# Pseudoazurin: an antibody interface around a histidine loop

A histidine that follows two consecutive prolines marks this site on pseudoazurin, a bacterial protein. Arginine, leucine and methionine continue its loop, and an acidic loop forms another part of the site. The binder is an antibody Fv, with VH, VL and the target each numbered sequentially. All structures and binding effects here are computed, so however reasonable they look, none has been measured.

Target sequence: MKKSLFALLLTASVSAFAANYEVKMLNNGAEGGMVFEPGFVKAAVGDTVTFKPTHKGHWVQSKAVPEGVEGFLSEEDKEFTLKLTKEGVYVYTCPPHRLMNMSGVIQAGKAVNKAQAQAAVEEMEKRAMQNKGRLKKYLEQVK

Starting design: VH: QVQLVQSGAEVKKPGASVKVSCKAFGYTFTDYYIHWVRQAPGQGLEWVGWIKPDNGFTNYAQKFQGRVTMTRDTSISTAYMELSRLRSDDTAVYYCARLPSYRLKGAIWGQGTMVTVSS VL: DIQMTQSPSSVSASVGDRVTIACRASESIYNKLNWYQQRPGKAPQLLIYAASKLKSGVPSRFSGSGSGTDFTLTINSLQPEDFATYYCQQGLETPVTFGGGTKLEIK

Predicted starting complex, target first:
Amino acid sequence: MKKSLFALLLTASVSAFAANYEVKMLNNGAEGGMVFEPGFVKAAVGDTVTFKPTHKGHWVQSKAVPEGVEGFLSEEDKEFTLKLTKEGVYVYTCPPHRLMNMSGVIQAGKAVNKAQAQAAVEEMEKRAMQNKGRLKKYLEQVK
Amino acid sequence: QVQLVQSGAEVKKPGASVKVSCKAFGYTFTDYYIHWVRQAPGQGLEWVGWIKPDNGFTNYAQKFQGRVTMTRDTSISTAYMELSRLRSDDTAVYYCARLPSYRLKGAIWGQGTMVTVSS
Amino acid sequence: DIQMTQSPSSVSASVGDRVTIACRASESIYNKLNWYQQRPGKAPQLLIYAASKLKSGVPSRFSGSGSGTDFTLTINSLQPEDFATYYCQQGLETPVTFGGGTKLEIK
């Protein structure tokens, strides 16, 4: 099935096969308080991640994105869909709950900016006052 | 009329604790964060922390962690800030406030509570 | 934490003057910047939210501009009641942080 021309055509038409992942924004969930669930998403370039305002008081701010990707800041209590336009690691947080380590990691394809993402995670973990280690654990799932 | 009314001025010795109250009027107390902000004489504004009155969850500025406790009593629409192990550089006016957010296109400040810490 | 740097620390001006106060964030805060006026002996009062939105009841001689890291408060045609200290404050994330203040003195 993997002929070079067919594989190129298949990858060029991936938008019809793009996956959508849902991430809930929760006051309390299976992984603890003030949490994005799931906290780690492994996806491909062209996929989308939809943040669901399941509980009130949450939104999403990028803390690291692959080179060439514009940072994002969503609106409180609104559903937000992120399109993964470049390979790499996307690190994000809920701004009012940053000190509670309400944060998450998305890997789209190859982790081309892992060093940059690791630096952001280390800074966020240093500042976290609750749920320490949460974001580091998500980053450890990046391969 | 929406307002925040604070308890009166306090004079304390070093090592003591102080508890300041902040009563909300004219709005649903549990709908908005209550922030605490202090101002030493002749100085700028310094954020102490916030409390989310609906569930009592709190966040404190790092320099106050371990010395400050914020609580609320939803039955009387009142928030409290307690600062322990007081020292002279805690002398300040302490304000409670509702600060602007995505949901709130305004701000309300209490009148302030002067806390003086002196030997 | 996001540091807010405000300048100048003080300014003297005459009634009728145009005064501009600057506020710089250590990282992007988008449009999440608030401006407060504090008169001597009083609590701060909100002037502007979301960088440029005038709070209801605030005179139109006040205006705010900027986004990202650089913001300004402008007072056109300064009035005697504008003698006060002005603070910027980022509303993006916890911890909340304020600029150091700008004291406006009337000549």
């Amino acid at each position: 099935m993997k002929k070079s021309l067919f594989a190129l055509l298949l990858t060029a038409s991936v938008s019809a096969f793009a996956a959508n992942y849902e991430v809930k924004m929760l006051n309390n969930g299976a992984e603890g308080g003030m949490v994005f669930e799931p906290g780690f998403v492994k996806a491909a370039v062209g996929d989308t991640v939809t943040f669901k305002p399941t509980h009130k008081g949450h939104w999403v701010q990028s803390k690291a994105v692959p080179e060439g990707v514009e940072g994002f800041l969503s609106e409180e209590d609104k559903e937000f869909t992120l399109k993964l336009t470049k390979e790499g690691v996307y690190v994000y947080t809920c701004p009012p709950h940053r000190l509670m380590n309400m944060s998450g990691v998305i890997q789209a394809g190859k982790a081309v900016n892992k060093a940059q993402a690791q630096a952001a995670v280390e800074e966020m973990e240093k500042r976290a006052m609750q749920n320490k280690g949460r974001l580091k654990k998500y980053l450890e799932q990046v391969k | 009329q929406v307002q925040l009314v604070q308890s009166g001025a306090e004079v304390k010795k070093p090592g003591a604790s102080v508890k300041v109250s902040c009563k909300a009027f004219g709005y649903t107390f549990t709908d908005y964060y209550i922030h605490w902000v202090r101002q030493a004489p002749g100085q700028g504004l310094e954020w102490v922390g916030w409390i989310k009155p609906d569930n009592g969850f709190t966040n404190y500025a790092q320099k106050f962690q371990g010395r400050v406790t914020m609580t609320r009593d939803t039955s009387i629409s009142t928030a409290y800030m307690e600062l322990s192990r007081l020292r002279s550089d805690d002398t300040a006016v302490y304000y409670c406030a509702r600060l602007p957010s995505y949901r709130l296109k305004g701000a309300i400040w209490g009148q302030g509570t002067m806390v003086t810490v002196s030997s | 934490d996001i540091q807010m740097t405000q300048s100048p620390s003080s300014v003297s001006a005459s009634v009728g003057d145009r005064v501009t106060i600057a506020c710089r964030a250590s990282e992007s805060i988008y449009n999440k910047l608030n401006w407060y006026q504090q008169r001597p002996g009083k609590a701060p009062q909100l002037l502007i939210y979301a960088a440029s939105k005038l709070k209801s009841g605030v005179p139109s001689r006040f205006s705010g501009s900027g986004s990202g890291t650089d913001f300004t408060l402008t007072i056109n045609s300064l009035q005697p009641e504008d003698f006060a200290t002005y603070y910027c404050q980022q509303g993006l994330e916890t911890p909340v942080t304020f600029g150091g203040g700008t004291k406006l003195e009337i000549k």

At the start, VH Tyr33 and Trp50 meet target His97, while CDR-L3 lies along the same loop. CDR-H3 faces target Glu75 and Glu76, and VL Tyr30 and Leu92 cover target Leu73. Each design is made from the best one so far, called the parent, and compared with it.

## Contacts across the site

The first design combines VH Asn59Phe, VH Arg103Gly and VL Leu92Thr, and its predicted affinity is far lower. In the parent, VH Asn59 rests on target Met100, VH Arg103 forms a salt bridge with target Glu76, and VL Leu92 touches target Leu73. The variant cannot be placed reliably on the target. Lost charge, lost nonpolar surface or added bulk could each be responsible.

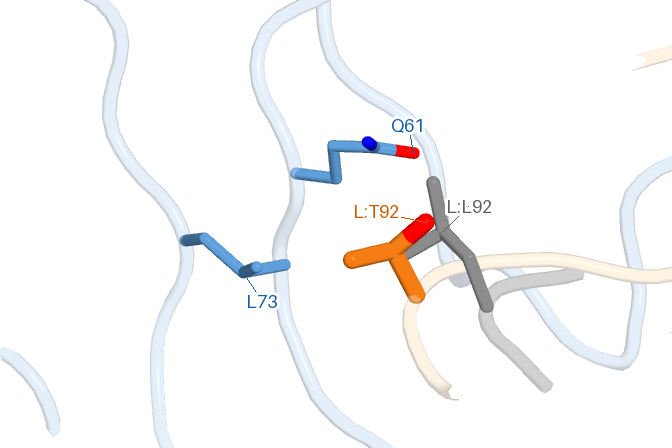
VL Leu92Thr, with the old side chain in gray, the new one in orange, and target Gln61 and Leu73 in blue. Only one of the repeated predictions is pictured each time, with dashes for its possible hydrogen bonds; only those that persist from model to model count as bonds in the text.

Pairing VH Arg103Tyr with VL Thr94Val also lowers predicted affinity sharply. Tyrosine cannot keep the salt bridge to target Glu76, and valine lacks the hydroxyl that VL Thr94 offers to the backbone of target Pro96. No dependable binding geometry emerges to show which matters more.

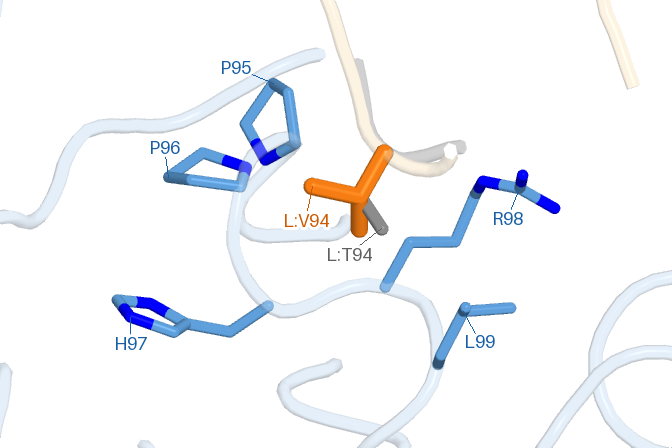
VL Thr94Val beside the target loop from Pro95 to Leu99.

With VH Trp50Phe and VL Tyr30Arg, predicted affinity is again far lower. One substitution shrinks the ring against target His97, and the other puts a charge where an aromatic ring covers target Leu73. Poorer packing is a plausible cause, although the modelled complex is too uncertain to confirm it.

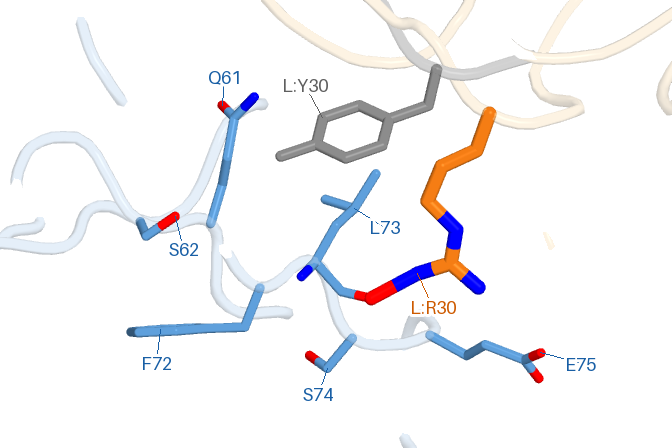
VL Tyr30Arg near target Gln61, Phe72, Leu73 and Glu75.

## CDR-H2 and the histidine loop

VH Lys52Glu, made alone, gives higher predicted affinity. The lysine in CDR-H2 has no stable target contact, whereas glutamate lies against target His97 and hydrogen-bonds to it. VH Trp50 meanwhile shifts from target His97 to Pro96. A carboxylate is a natural acceptor for a histidine NH, which may explain the gain. This design becomes the parent.

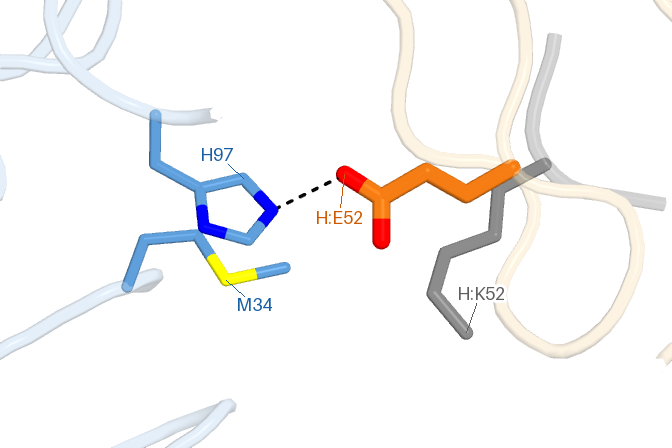
VH Lys52Glu with target Met34 and His97.

A design carrying VH Tyr33His and VL Pro95Ile has much lower predicted affinity. In the parent, VH Tyr33 only grazes target Gly57, Pro96 and His97, while VL Pro95 sits against target Leu99. Replacing the proline may loosen CDR-L3, but the variant has no trustworthy placement and the two effects cannot be separated.

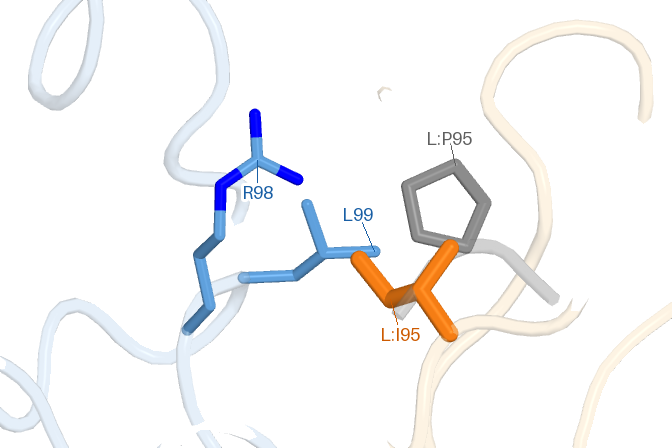
VL Pro95Ile, overlaid on the parent's pose, with target Arg98 and Leu99.

## CDR-L3 and the acidic loop

VH Arg103Tyr and VL Thr94Val recur, now alongside VH Glu52, and predicted affinity is lower than the parent's. The tyrosine contacts target Glu76 and hydrogen-bonds to Asp77, but the salt bridge is gone. The valine keeps threonine's contacts with target Pro96 and Leu99 and its backbone hydrogen bond to Arg98. Elsewhere, VH Asn59 leaves target Met100 and VL Pro95 leaves target Leu99. The new hydrogen bond apparently does not repay these losses.

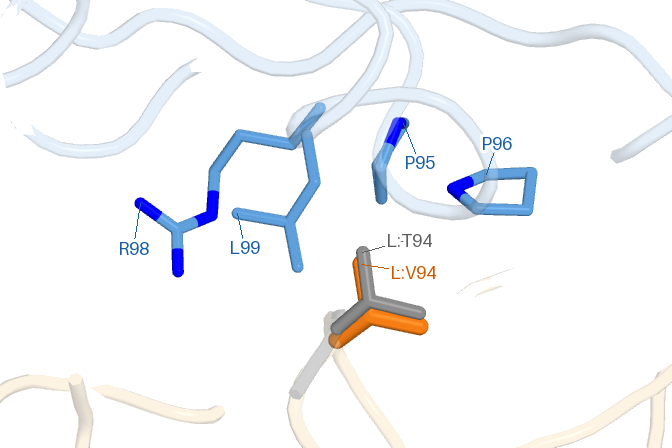
VL Thr94Val among target Pro95, Pro96, Arg98 and Leu99.

VL Leu92Tyr with VL Thr94Tyr brings predicted affinity far below the parent's. The original leucine lies against target Gln61 and Leu73, and the threonine against target Pro96 and Leu99. Two large rings may crowd this close approach, though no reliable complex is available to check.

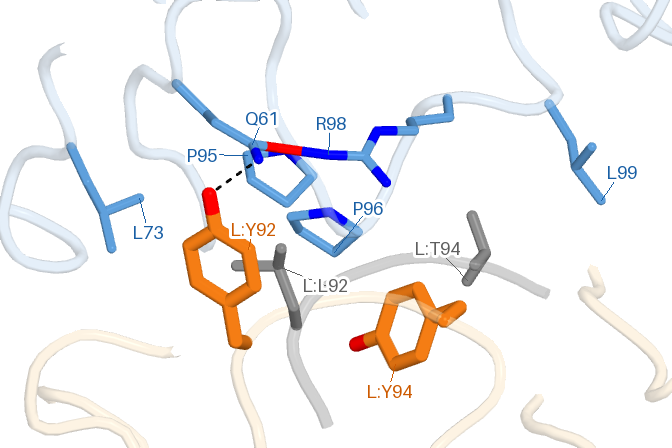
VL Leu92Tyr and Thr94Tyr with target Gln61, Leu73, Pro96 and Leu99.

For VH Glu52Met plus VL Leu92Asp, predicted affinity is far lower too. Methionine gives up the carboxylate that bonds to target His97, and aspartate brings a charge toward nonpolar target Leu73. Either change could account for the poorly defined binding mode.

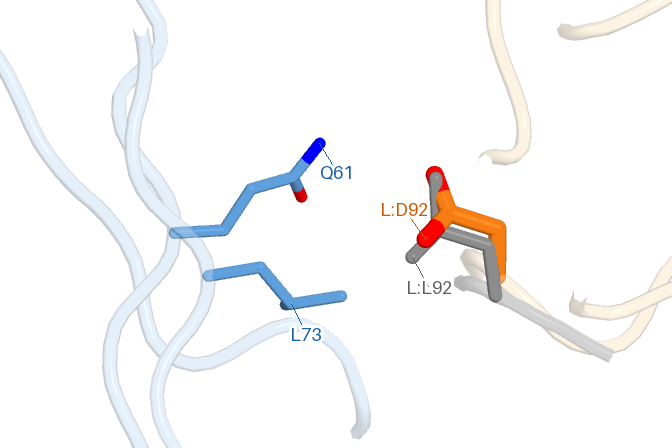
VL Leu92Asp, overlaid on the parent's pose, near target Gln61 and Leu73.

On its own, VH Arg103Asn lowers predicted affinity. Arginine reaches target Glu76 and pairs with its charge, while the short, neutral asparagine scarcely reaches Glu76 or Asp77. This isolated substitution is the clearest evidence that length and positive charge are useful here.

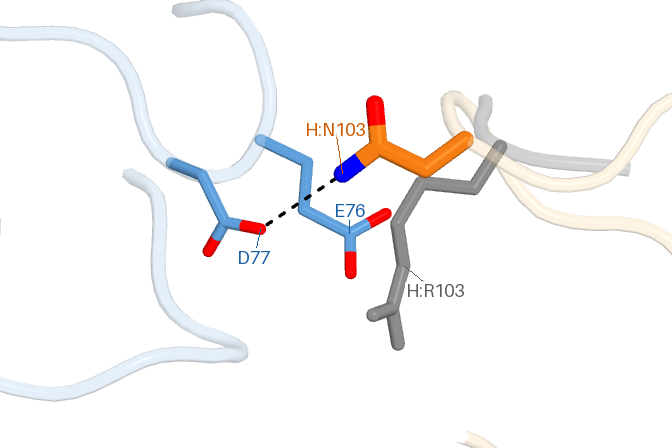
VH Arg103Asn facing target Glu76 and Asp77.

The next design joins VH Tyr102Glu to VL Thr94Ala, and predicted affinity is higher. VH Tyr102 lies across target Glu75 and Glu76, whereas the glutamate only brushes Glu76, which offers no obvious benefit. The alanine gives up packing against target Pro96, keeps the Arg98 and Leu99 contacts, and gains a backbone-to-backbone hydrogen bond with target Pro95. VH Asn59 trades target Met100 for a hydrogen bond to the Pro96 backbone. A smaller side chain may let CDR-L3 settle closer, but neither substitution is isolated. Both are carried forward.

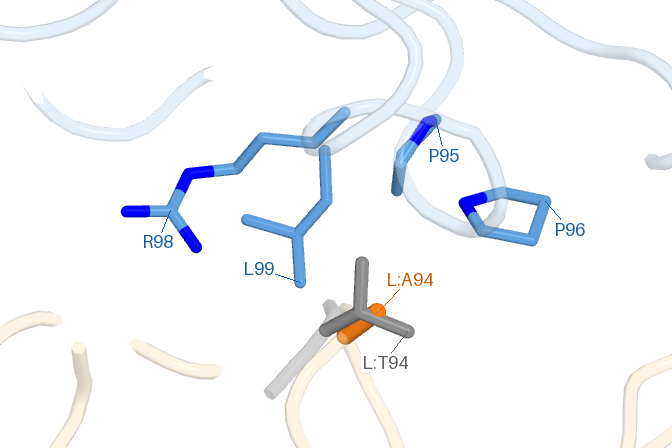
VL Thr94Ala with target Pro95, Pro96, Arg98 and Leu99.

VL Ala94Ser leaves predicted affinity essentially unchanged. Serine preserves alanine's contacts and adds a hydrogen bond to the backbone of target Pro96, while VH Asn59 loses its own bond there. VH Tyr33 bonds to target His97, and VH Trp50 moves back from Pro96 to His97. The exchanges seem to cancel, and the parent keeps alanine.

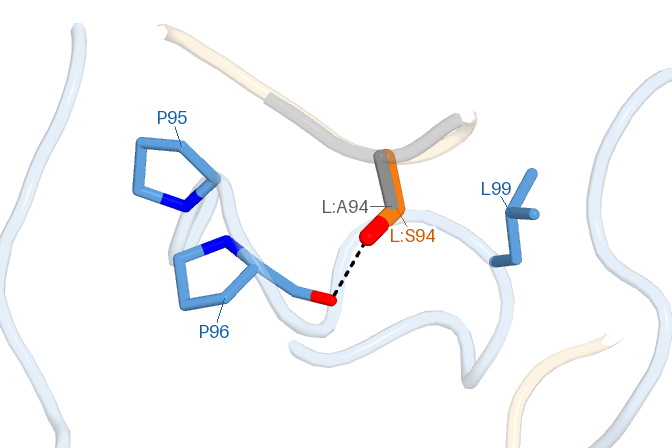
VL Ala94Ser beside target Pro95, Pro96 and Leu99.

## The CDR-H2 edge and CDR-H3

With VH Asn55Leu alone, predicted affinity is much lower. Asparagine makes only glancing contact with target Asn27 and Met34, and leucine settles against Asn27. Around it, VH Glu52 loses its hydrogen bond to target His97, and VH Asn59 its bond to target Pro96. VH Tyr33 gains a bond to His97, and VH Trp50 exchanges target Pro96 for His97 and Met100. The rearrangement may be costly, but the contacts do not clearly explain so large a drop.

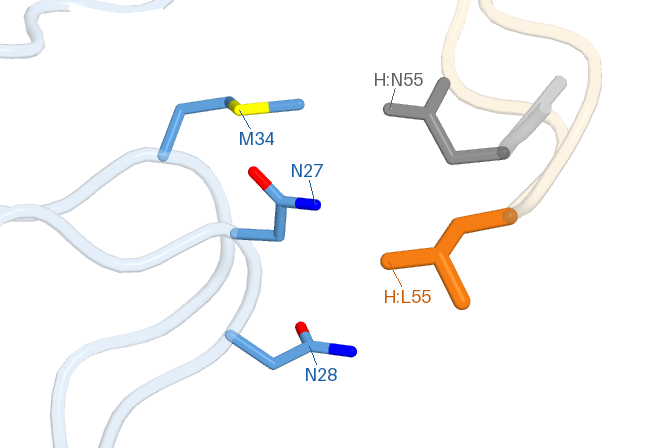
VH Asn55Leu near target Asn27, Asn28 and Met34.

Combining VH Asn55Leu, VH Glu102Arg and VL Ala94Ser yields higher predicted affinity. Leucine again meets target Asn27, serine bonds to the target Pro96 backbone, and the hydrogen bonds from VH Glu52 and Asn59 again disappear. VH Tyr33 and Trp50 engage target His97, and VH Phe57 adds contact with target Gly33.

Unlike the glutamate, VH Arg102 lies against target Glu76 and forms hydrogen bonds with it involving each residue's backbone, despite also touching the like-charged target Lys78. Since leucine alone is unfavorable and serine alone is neutral, arginine is a plausible contributor, but it is never tested alone and the substitutions may depend on one another. All three pass into the parent.

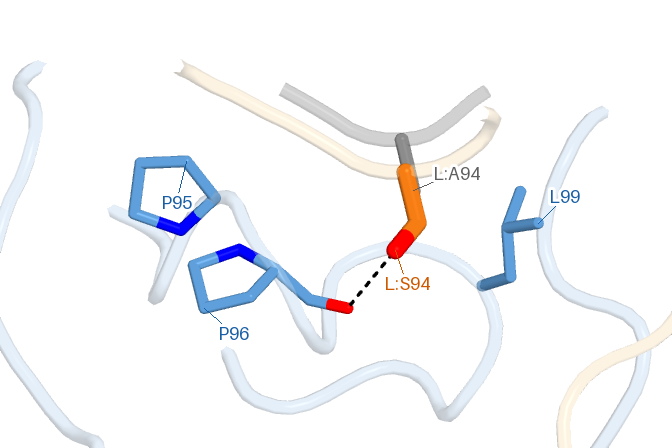
VL Ala94Ser with target Pro95, Pro96 and Leu99.

## Around target Leu73 and Pro95

VH Ser101Asp together with VL Leu92Val makes predicted affinity far lower. The parent's serine sits at the fringe of target Glu76, where aspartate could be repelled. Its leucine spans target Leu73 and Pro95, which valine may be too short to do. Both readings are tentative because the variant's position on the target is unresolved.

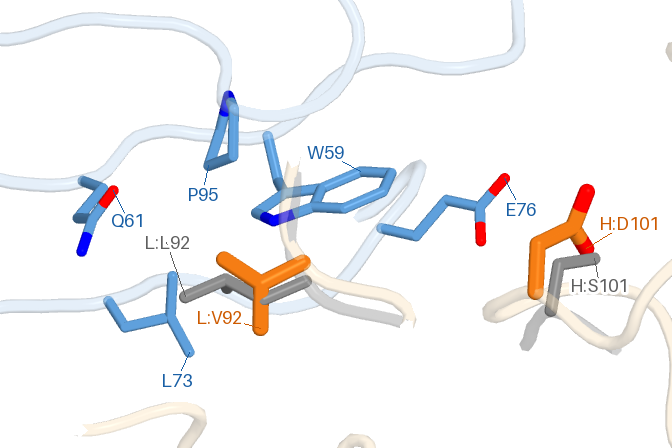
VL Leu92Val and VH Ser101Asp, overlaid on the parent's pose, with target Trp59, Leu73, Glu76 and Pro95.

When VL Leu92Lys accompanies VL Ser94Thr, predicted affinity falls steeply. Lysine brings charge to the nonpolar patch of target Leu73 and Pro95, and threonine adds a methyl group where serine bonds to the target backbone. No credible complex results. Earlier parents accommodate the threonine, so suspicion leans toward lysine, without proof.

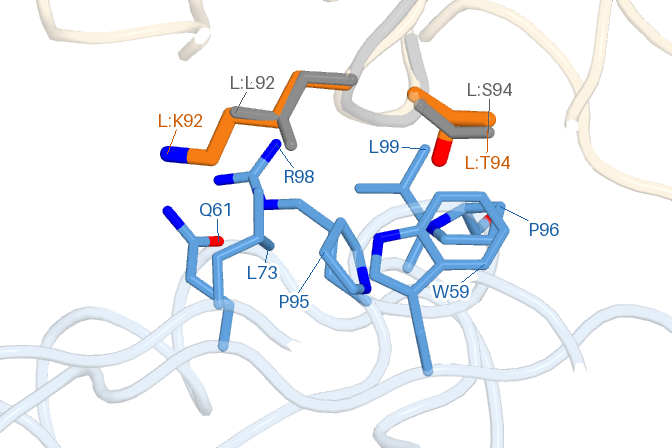
VL Ser94Thr and Leu92Lys, overlaid on the parent's pose, with target Leu73, Pro95, Pro96 and Leu99.

## The whole interface

The best design overall differs from the start by VH Lys52Glu, VH Asn55Leu, VH Tyr102Arg and VL Thr94Ser. Its predicted affinity is far higher than the starting design's, and its interface is modelled with confidence.

Final design: VH: QVQLVQSGAEVKKPGASVKVSCKAFGYTFTDYYIHWVRQAPGQGLEWVGWIEPDLGFTNYAQKFQGRVTMTRDTSISTAYMELSRLRSDDTAVYYCARLPSRRLKGAIWGQGTMVTVSS VL: DIQMTQSPSSVSASVGDRVTIACRASESIYNKLNWYQQRPGKAPQLLIYAASKLKSGVPSRFSGSGSGTDFTLTINSLQPEDFATYYCQQGLESPVTFGGGTKLEIK

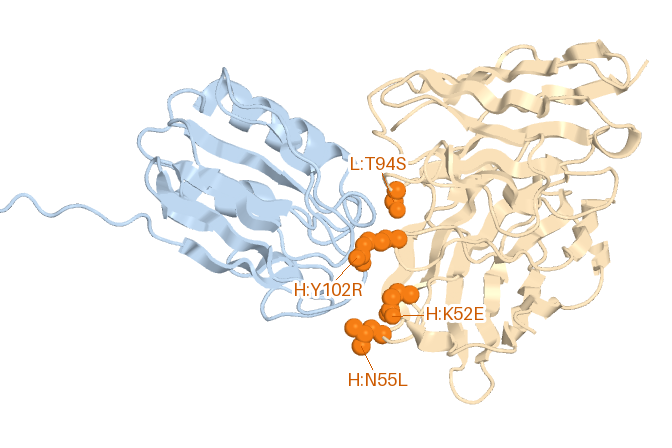
The final complex, with the target in pale blue, the binder in pale orange, and side chains that differ from the start as orange spheres.

The predictions favor aromatic and hydrogen-bonding partners for target His97, supplied here by VH Tyr33 and Trp50, with VH Phe57 covering the nearby target methionines. VH Glu52 helps when introduced, although its bond to the histidine does not persist. At target Glu76 and Asp77, they favor arginine at VH 103, joined in the best design by arginine at VH 102. Along target Pro95 to Leu99, the preferred designs have alanine or serine at VL 94 making backbone hydrogen bonds, between VL Glu93, which pairs with target Arg98, and VL Pro95. Over target Leu73, they retain the nonpolar surfaces of VL Tyr30 and Leu92.

The predictions argue against removing the charge at VH 103 or introducing VH Leu55 alone. They also advise caution with bulk at VL 94 and any replacement of VL Leu92: every such design has far lower predicted affinity, though each also carries another substitution.